A histidine on a loop lies at one edge of the binding site on this target, a bacterial NADH dehydrogenase [ubiquinone] 1 alpha subcomplex assembly factor 3. Beside it, a leucine-rich strand leads toward a short helical stretch. The binder is a nanobody, numbered sequentially along its chain rather than by an antibody convention. All structures and binding effects described here are computed, and none has been measured.

Target sequence: MKLHRQVGNLRHNLQSYDELGFVIDGQHYHGGVLLAQDLLLHPWGPTHAGLLDREDFQPLLAAIPEVVLLGTGRRQHLDVTLLRTLRDSGLTVEAMDSAAACRTYGILLAEDRQVAAALLPISA

Starting nanobody: QVQLQESGGGLVQAGGSLRLSCAASGSISSKYTITWYRQAPGKQREWVATMFSNGSLVYASSVEGRFTLSRDNAKNTVYLQMNSLKPEDTAVYYCNLYQERVRYWGQGTQVTVSS

Here is the predicted structure of the unmutated complex.
Amino acid sequence: MKLHRQVGNLRHNLQSYDELGFVIDGQHYHGGVLLAQDLLLHPWGPTHAGLLDREDFQPLLAAIPEVVLLGTGRRQHLDVTLLRTLRDSGLTVEAMDSAAACRTYGILLAEDRQVAAALLPISA
Amino acid sequence: QVQLQESGGGLVQAGGSLRLSCAASGSISSKYTITWYRQAPGKQREWVATMFSNGSLVYASSVEGRFTLSRDNAKNTVYLQMNSLKPEDTAVYYCNLYQERVRYWGQGTQVTVSS
Repeated sequence: MKLHRQVGNLRHNLQSYDELGFVIDGQHYHGGVLLAQDLLLHPWGPTHAGLLDREDFQPLLAAIPEVVLLGTGRRQHLDVTLLRTLRDSGLTVEAMDSAAACRTYGILLAEDRQVAAALLPISA
Repeated sequence: QVQLQESGGGLVQAGGSLRLSCAASGSISSKYTITWYRQAPGKQREWVATMFSNGSLVYASSVEGRFTLSRDNAKNTVYLQMNSLKPEDTAVYYCNLYQERVRYWGQGTQVTVSS
């Protein structure tokens, strides 16, 4: 029996990453991406994690995911004020380096979780 | 298999209005997302607004209250009504259709807002 995957019909297959971007569903995206149910935004995000603001996450407010995995580039960039602002808007955001975000995204999708990924490239 | 055509751009004075159309043809799913982007000369393409298949709408803060998305399902056409236009709204506007993990782009329509 062939089974269709049930989580969001449009589950993004994040296959790999490199210094400049991501391979998603067989296509390479140079720069940042925002992945959610029925949404793939590219270009997305600033050139540097320190320039992230609430506006970058505005597209997620139409359908709040269980968690947003924020990939901040090569290293974790923790902006407590931004994370608090996003939580006040209803978004639970977990900031980590982009490699960790990619790995965690794959795990949570395999568990049928309602996850979004906001990813800056490693070079960011 | 999906083709997008934007229309409705042009030259308008500040404070004026335009309505952009994004007409989709080909193999259109019952579940798709339309996103408008715009690109001013020398700048990166920026997000403007998104309409989800369930009718949910979200706008960039720079256009919220001035721009309105709507849809004609019979024609597979999404509209961007742009009111109270400003010179900084000058850009090529692109629609993007996302369905079944594939993104489709139109060729864009020029909007020019004179002061």

In the starting model, the binder's CDR3 residue Tyr98 hydrogen-bonds to that histidine, His12, and lies against target Asp38, Leu39 and Leu40. CDR2 faces the helix bearing Gln58, Pro59 and Ala62, while framework residues cover target Leu41, His42 and Pro43. Each design is built from, and compared with, the best so far, called the working design.

## Design 1: positions 101 and 103

Arginine 101 to glycine and arginine 103 to leucine, both in CDR3, give the variant the advantage in predicted binding over the starting nanobody.

Gly101 gives up a salt bridge to target Asp25 and contact with Leu10. Leu103 loses the arginine's contacts with His42, including a backbone hydrogen bond, but stays against Tyr29 and Leu40. Binder Tyr37 gains a hydrogen bond to the Pro43 backbone. Leucine plausibly suits the hydrophobic Tyr29 and Leu40 surface better than a charged residue, although neither edit is isolated. Both enter the working design.

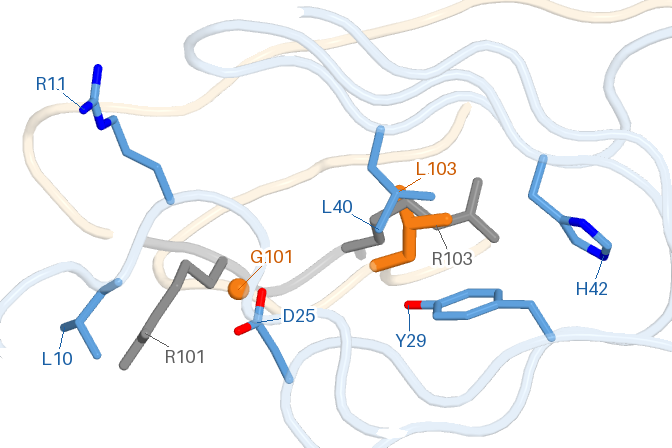
Arginine 101 to glycine and arginine 103 to leucine near target Asp25, Tyr29 and Leu40, with old side chains gray, new ones orange and target residues blue. Throughout, dashed lines are the polar contacts of just the one model drawn; the text counts only contacts that most of the models share.

## Design 2: positions 101 and 103

With glycine 101 to arginine and leucine 103 to phenylalanine, the binder is predicted to bind far less tightly than the working design.

No reliable placement emerges, so new contacts cannot be read. Arg101 was accommodated in the starting nanobody, which casts suspicion on the bulkier ring at 103, or on the combination. Both edits are dropped.

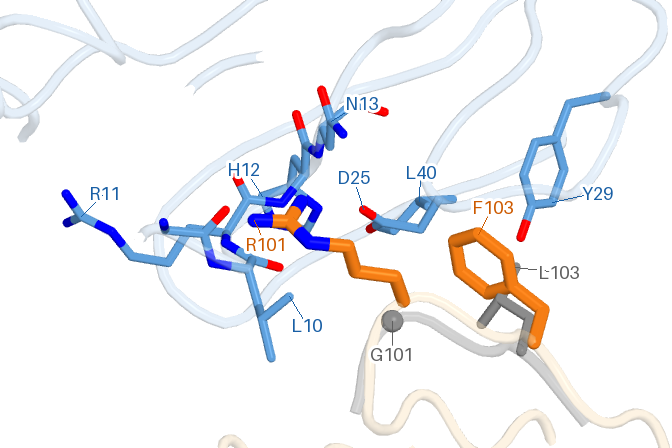
Glycine 101 to arginine and leucine 103 to phenylalanine, laid onto the earlier pose near target Asp25, Tyr29 and Leu40.

## Design 3: positions 98 and 103

With tyrosine 98 to histidine and leucine 103 to tyrosine, computed binding comes out far weaker.

The complex is again too uncertain to interpret. Both original side chains rest against target Leu40, so a smaller, more polar ring at 98 and a larger residue at 103 may disturb the same patch together. The working design stands.

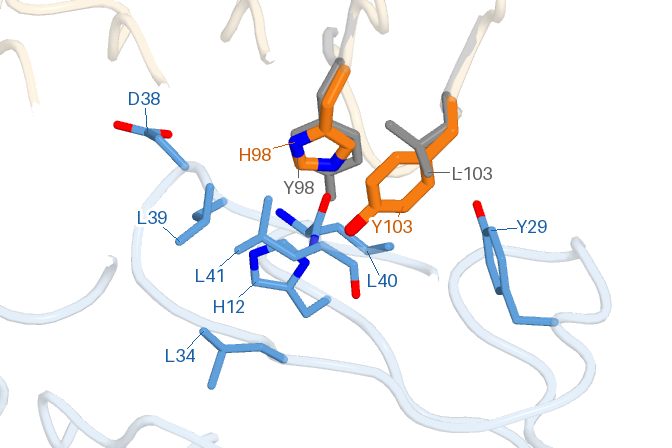
Tyrosine 98 to histidine and leucine 103 to tyrosine, laid onto the earlier pose near target His12, Tyr29 and Leu40.

## Design 4: positions 98 and 103

The design carrying tyrosine 98 to valine and leucine 103 to glutamine greatly underperforms the working design in prediction.

Val98 only grazes target His12 and Leu40 and has no side-chain hydrogen bond to offer. Gln103 keeps Tyr29 but loses Leu40, and binder Tyr37 loses its bond to Pro43. Leaving Leu40 poorly covered is a likely cost, and neither edit is kept.

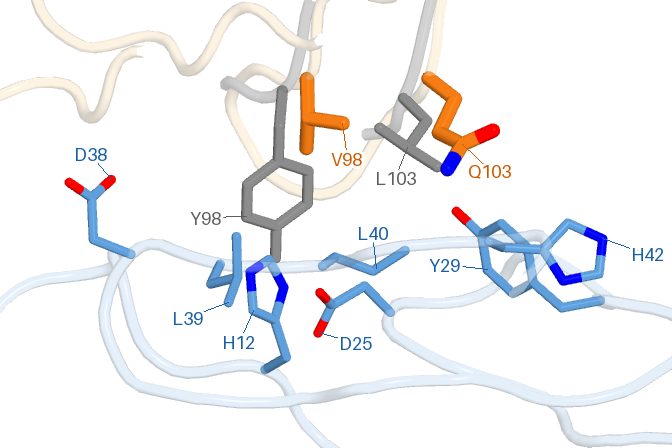
Tyrosine 98 to valine and leucine 103 to glutamine near target His12, Tyr29 and Leu40.

## Design 5: positions 56 and 57

In CDR2, serine 56 to asparagine with leucine 57 to lysine strengthens predicted binding.

Ser56 has no lasting target contact, whereas Asn56 hydrogen-bonds to the backbone of Ala62, which its longer amide side chain can reach. Position 57 only brushes Ala62 with either residue. The new bond is the visible explanation, though lysine may also contribute. Both edits are carried forward.

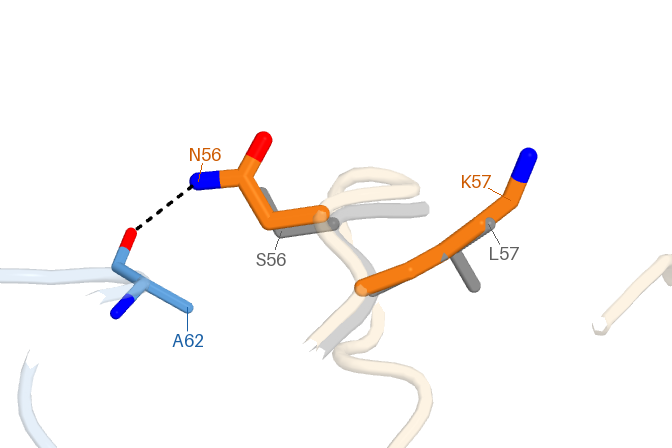
Serine 56 to asparagine and leucine 57 to lysine beside target Ala62.

## Design 6: positions 52 and 53

The variant with phenylalanine 52 to leucine and serine 53 to proline behaves as an improved binder in the model.

Leu52 keeps the contact with target Ala62 but gives up Leu39. Pro53 settles against Asp38, which serine scarcely reaches, and binder Asn56 now also nestles against Ala62. Proline may stiffen CDR2 while the smaller leucine lets the loop sit closer. The pair joins the working design.

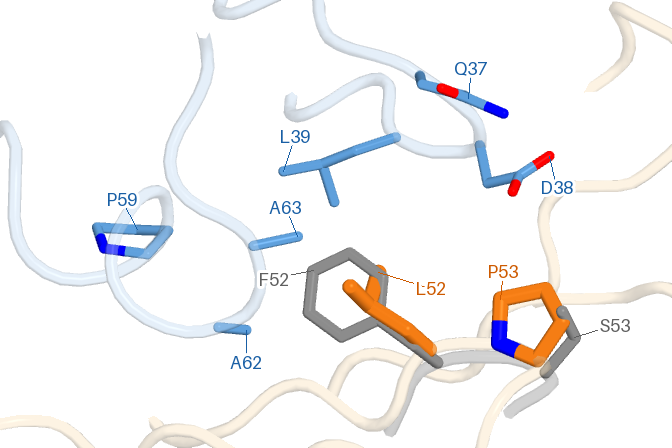
Phenylalanine 52 to leucine and serine 53 to proline near target Asp38, Leu39 and Ala62.

## Design 7: positions 56 and 98

Asparagine 56 to arginine with tyrosine 98 to aspartate leaves the working design with a large predicted advantage.

Arg56 preserves the contacts with target Ala62. Asp98 hydrogen-bonds to His12 and the Leu40 backbone, and binder Gly101 gains a backbone bond to Tyr29, but the ring's packing across His12, Asp38, Leu39 and Leu40 disappears. Polar bonds apparently cannot replace that coverage, and a carboxylate near Asp38 may add repulsion. The edits are discarded.

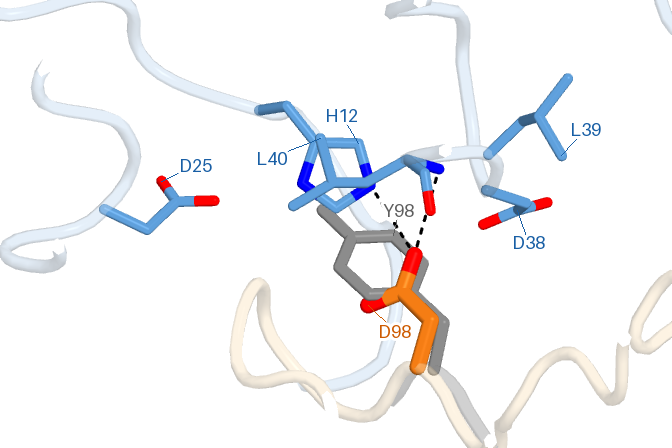
Tyrosine 98 to aspartate near target His12, Asp38 and Leu40.

## Design 8: positions 31 and 59

With lysine 31 to threonine and tyrosine 59 to threonine, the binder is expected to bind about as tightly as the working design.

Position 31, in CDR1, makes no persistent target contact either way. Position 59, in CDR2, bonds to target Gln58 through its own backbone, which threonine does equally well. The working design is unchanged.

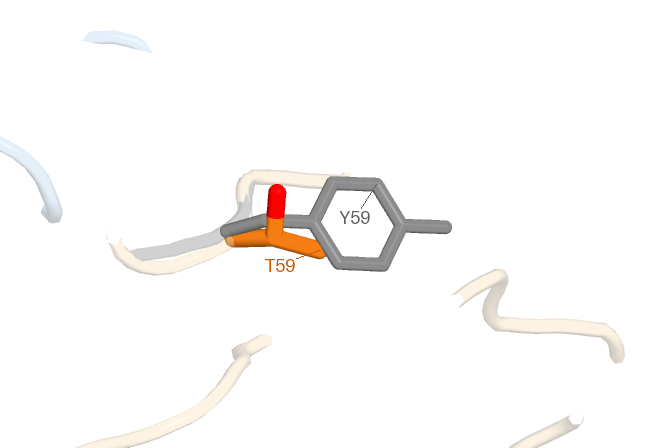
Tyrosine 59 to threonine, with no target residue close enough to be drawn.

## Design 9: positions 52 and 59

With leucine 52 to alanine and tyrosine 59 to phenylalanine, predicted binding comes out weaker.

Phe59 retains the backbone bond to target Gln58, but Ala52 hardly reaches Ala62. Binder Val58 trades Gln58 for Leu61, and Trp47 loses Leu41. Since position 59 tolerates threonine, the shortened side chain at 52 is the likelier cause. Neither edit is retained.

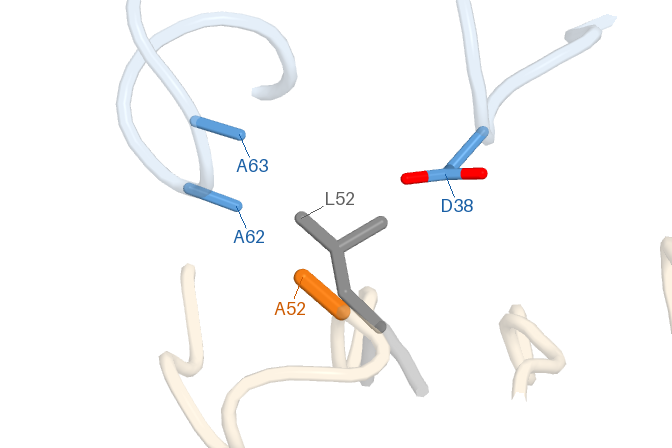
Leucine 52 to alanine near target Asp38, Ala62 and Ala63.

## Design 10: positions 50 and 101

The combination of threonine 50 to methionine and glycine 101 to histidine falls far below the working design in computed binding.

Both residues gain contacts: Met50, in CDR2, reaches target Leu39 and Pro59, and His101 touches and hydrogen-bonds to Asp25. Binder Tyr37 loses its Pro43 bond but gains packing with His42, and Ser61 gains a bond to Gln58. These contacts do not explain so large a decline. The edits are dropped.

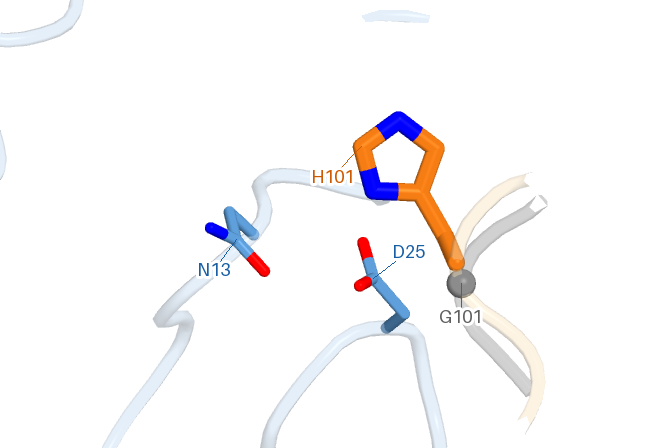
Glycine 101 to histidine near target Asn13 and Asp25.

## Design 11: positions 59 and 103

Tyrosine 59 to asparagine with leucine 103 to isoleucine leaves predicted binding essentially as it is.

Asn59 keeps the backbone bond to target Gln58, and Ile103 covers Tyr29 and Leu40 as leucine does, suggesting that either aliphatic shape fits. Binder Trp47 loses Leu41 without evident cost. The working design keeps Tyr59 and Leu103.

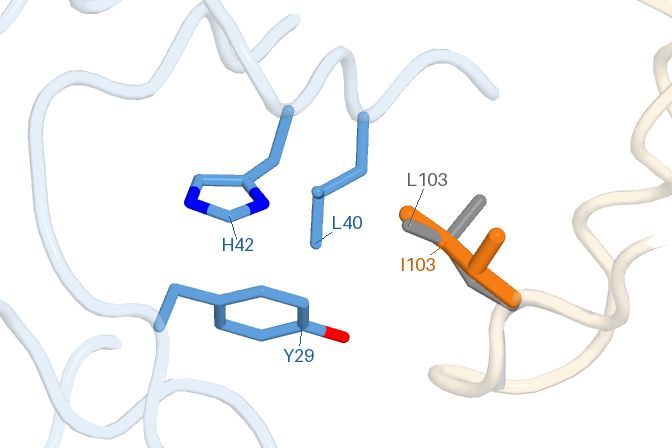
Leucine 103 to isoleucine near target Tyr29, Leu40 and His42.

## Design 12: positions 58 and 98

The variant with valine 58 to isoleucine and tyrosine 98 to lysine is modelled as a severely compromised binder.

Its position on the target cannot be trusted. In the working design, Val58 fits against target Gln58, Pro59 and Ala62. Isoleucine is a modest change there, whereas lysine puts a flexible, charged chain in place of the ring beside Leu39 and Leu40 and seems the more disruptive edit. Both are set aside.

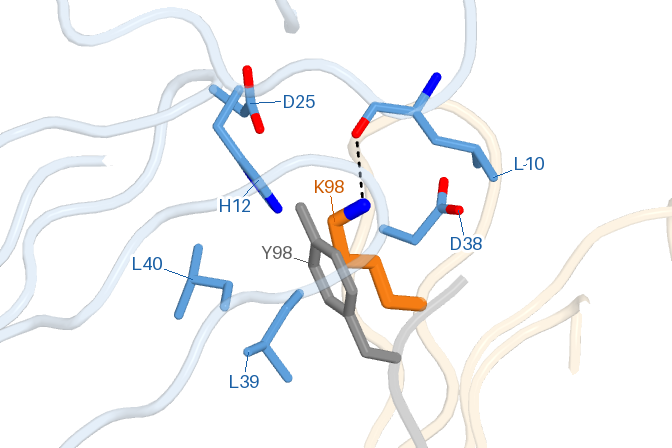
Tyrosine 98 to lysine near target His12, Asp38, Leu39 and Leu40.

## Design 13: positions 28 and 31

Isoleucine 28 to valine with lysine 31 to leucine ties with the working design in predicted binding.

Neither CDR1 position holds a steady contact before or after, which probably explains why removing a charge has so little effect. The edits are not adopted.

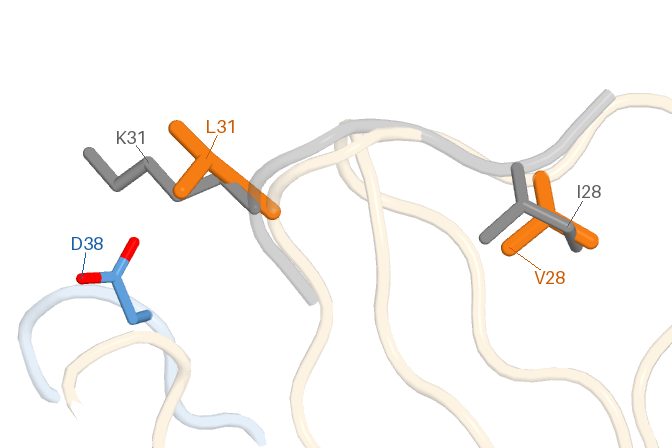
Isoleucine 28 to valine and lysine 31 to leucine, with target Asp38 drawn.

## Design 14: positions 52 and 98

With leucine 52 to proline and tyrosine 98 to lysine, the binder is predicted to hold the target far less tightly.

It adopts a different pose. Pro52 leaves target Ala62 for Leu41 and Pro43, while Lys98 forms salt bridges with target Asp53 and Asp56 and bonds to the Leu51 backbone. These contacts away from His12 evidently do not make up for the original fit. The working design stands.

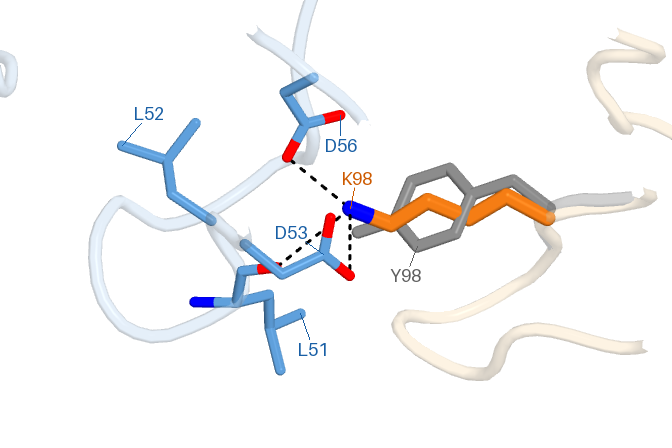
Tyrosine 98 to lysine near target Leu51, Asp53 and Asp56, with the old binder laid onto the new pose.

## Design 15: positions 98 and 103

With tyrosine 98 to isoleucine and leucine 103 to arginine, expected binding comes out far weaker.

The model finds no dependable arrangement. Arg103 is compatible with the starting pose, so losing Tyr98 probably matters more: isoleucine is hydrophobic but lacks the ring's reach and hydroxyl group. Neither edit is kept.

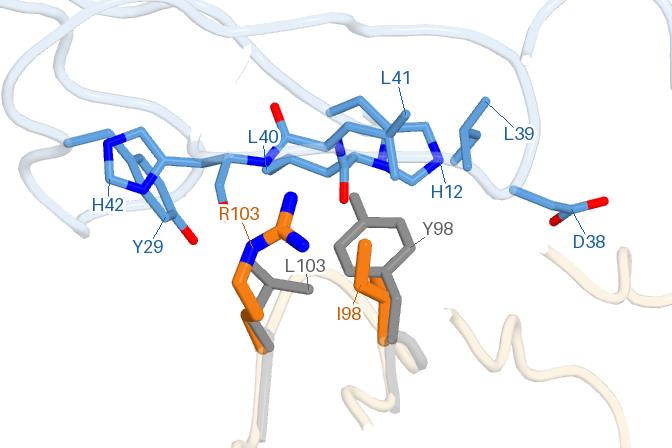
Tyrosine 98 to isoleucine and leucine 103 to arginine, laid onto the earlier pose near target His12, Tyr29 and Leu40.

## Design 16: positions 58 and 101

The design with valine 58 to histidine and glycine 101 to lysine underperforms the working design by a wide predicted margin.

The binder shifts. His58 meets target Leu61 instead of Gln58, Pro59 and Ala62, and the Lys101 backbone bonds to Gln37. Binder Tyr59 loses its Gln58 bond, and Leu103 leaves Tyr29 and Leu40. Either larger side chain could be displacing the binder, and both are dropped.

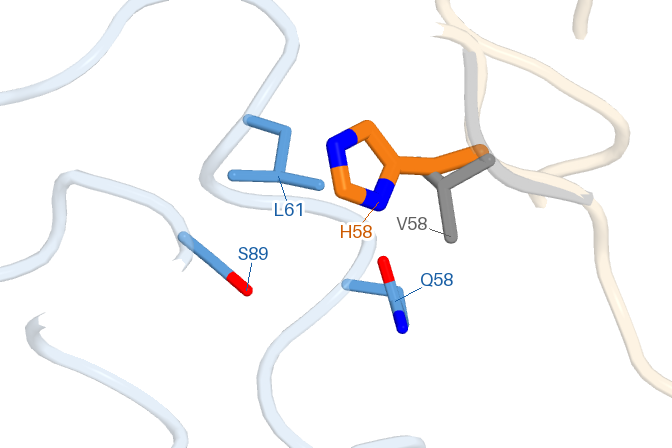
Valine 58 to histidine near target Gln58 and Leu61, with the old binder laid onto the new pose.

## Design 17: positions 56 and 98

Asparagine 56 to phenylalanine with tyrosine 98 to asparagine greatly weakens computed binding.

Phe56 has no side-chain donor for the target Ala62 backbone and only skims that residue. Asn98 keeps a hydrogen bond to His12 but none of the ring's packing. As with aspartate, that bond alone appears insufficient, although the loss at 56 may share the blame. The working design is retained.

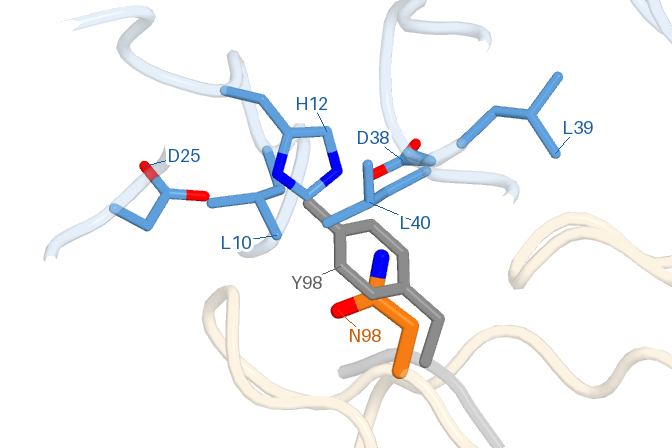
Tyrosine 98 to asparagine near target His12, Asp38, Leu39 and Leu40.

## Design 18: positions 58 and 98

The variant with valine 58 to serine and tyrosine 98 to tryptophan behaves as a much poorer binder in prediction.

The pose shifts, and neither new residue maintains target contact. Binder Tyr59 loses Gln58, and Leu103 loses Tyr29. Serine may be too small and polar for the helix face, and tryptophan too large for the tyrosine's place. Both edits are discarded.

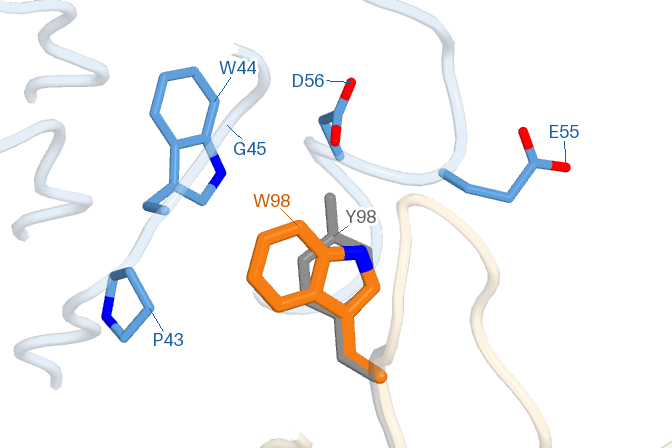
Tyrosine 98 to tryptophan, with target Pro43, Trp44 and Glu55 drawn and the old binder laid onto the new pose.

## What the target favors

The best overall is design 6, which carries Leu52, Pro53, Asn56, Lys57, Gly101 and Leu103. Its modelled interface is confident, and its predicted binding is far better than that of the starting nanobody.

Final sequence: QVQLQESGGGLVQAGGSLRLSCAASGSISSKYTITWYRQAPGKQREWVATMLPNGNKVYASSVEGRFTLSRDNAKNTVYLQMNSLKPEDTAVYYCNLYQEGVLYWGQGTQVTVSS

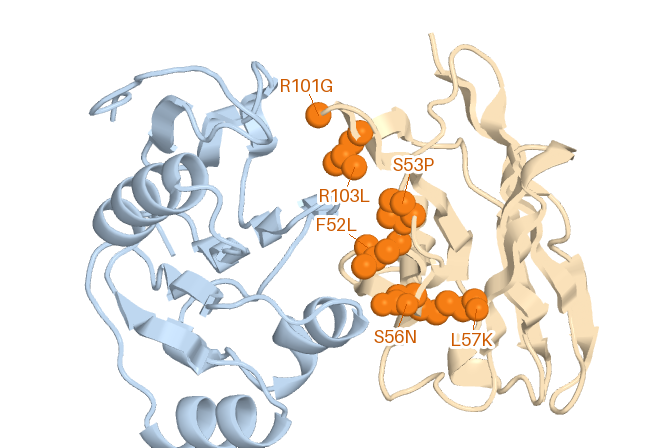
The whole final complex, with the target pale blue, the binder pale orange and side chains that differ from the start shown as orange spheres.

The predictions favor tyrosine at binder position 98, combining a hydrogen bond to target His12 with ring packing over Asp38, Leu39 and Leu40. Every design replacing it fares far worse, though each includes a second edit. Nearby, they favor leucine or isoleucine at 103 against target Tyr29 and Leu40, with glycine at 101.

Along the target helix, they favor a medium hydrophobic residue at binder position 52, a hydrogen-bond donor such as asparagine at 56, and compact valine at 58, with Pro53 against target Asp38. Binder positions 28, 31 and 59 tolerate the replacements tried. Thr33, Thr35, Tyr37, Arg45, Trp47, Ser61 and Trp105 complete the binder's interface and remain untested.

The predictions argue against replacing Tyr98 or Val58, shrinking position 52 to alanine, or placing an aromatic residue at 103 or a large one at 101, although all these warnings rest on paired edits. Throughout, they favor keeping close hydrophobic packing over trading it for extra hydrogen bonds or salt bridges.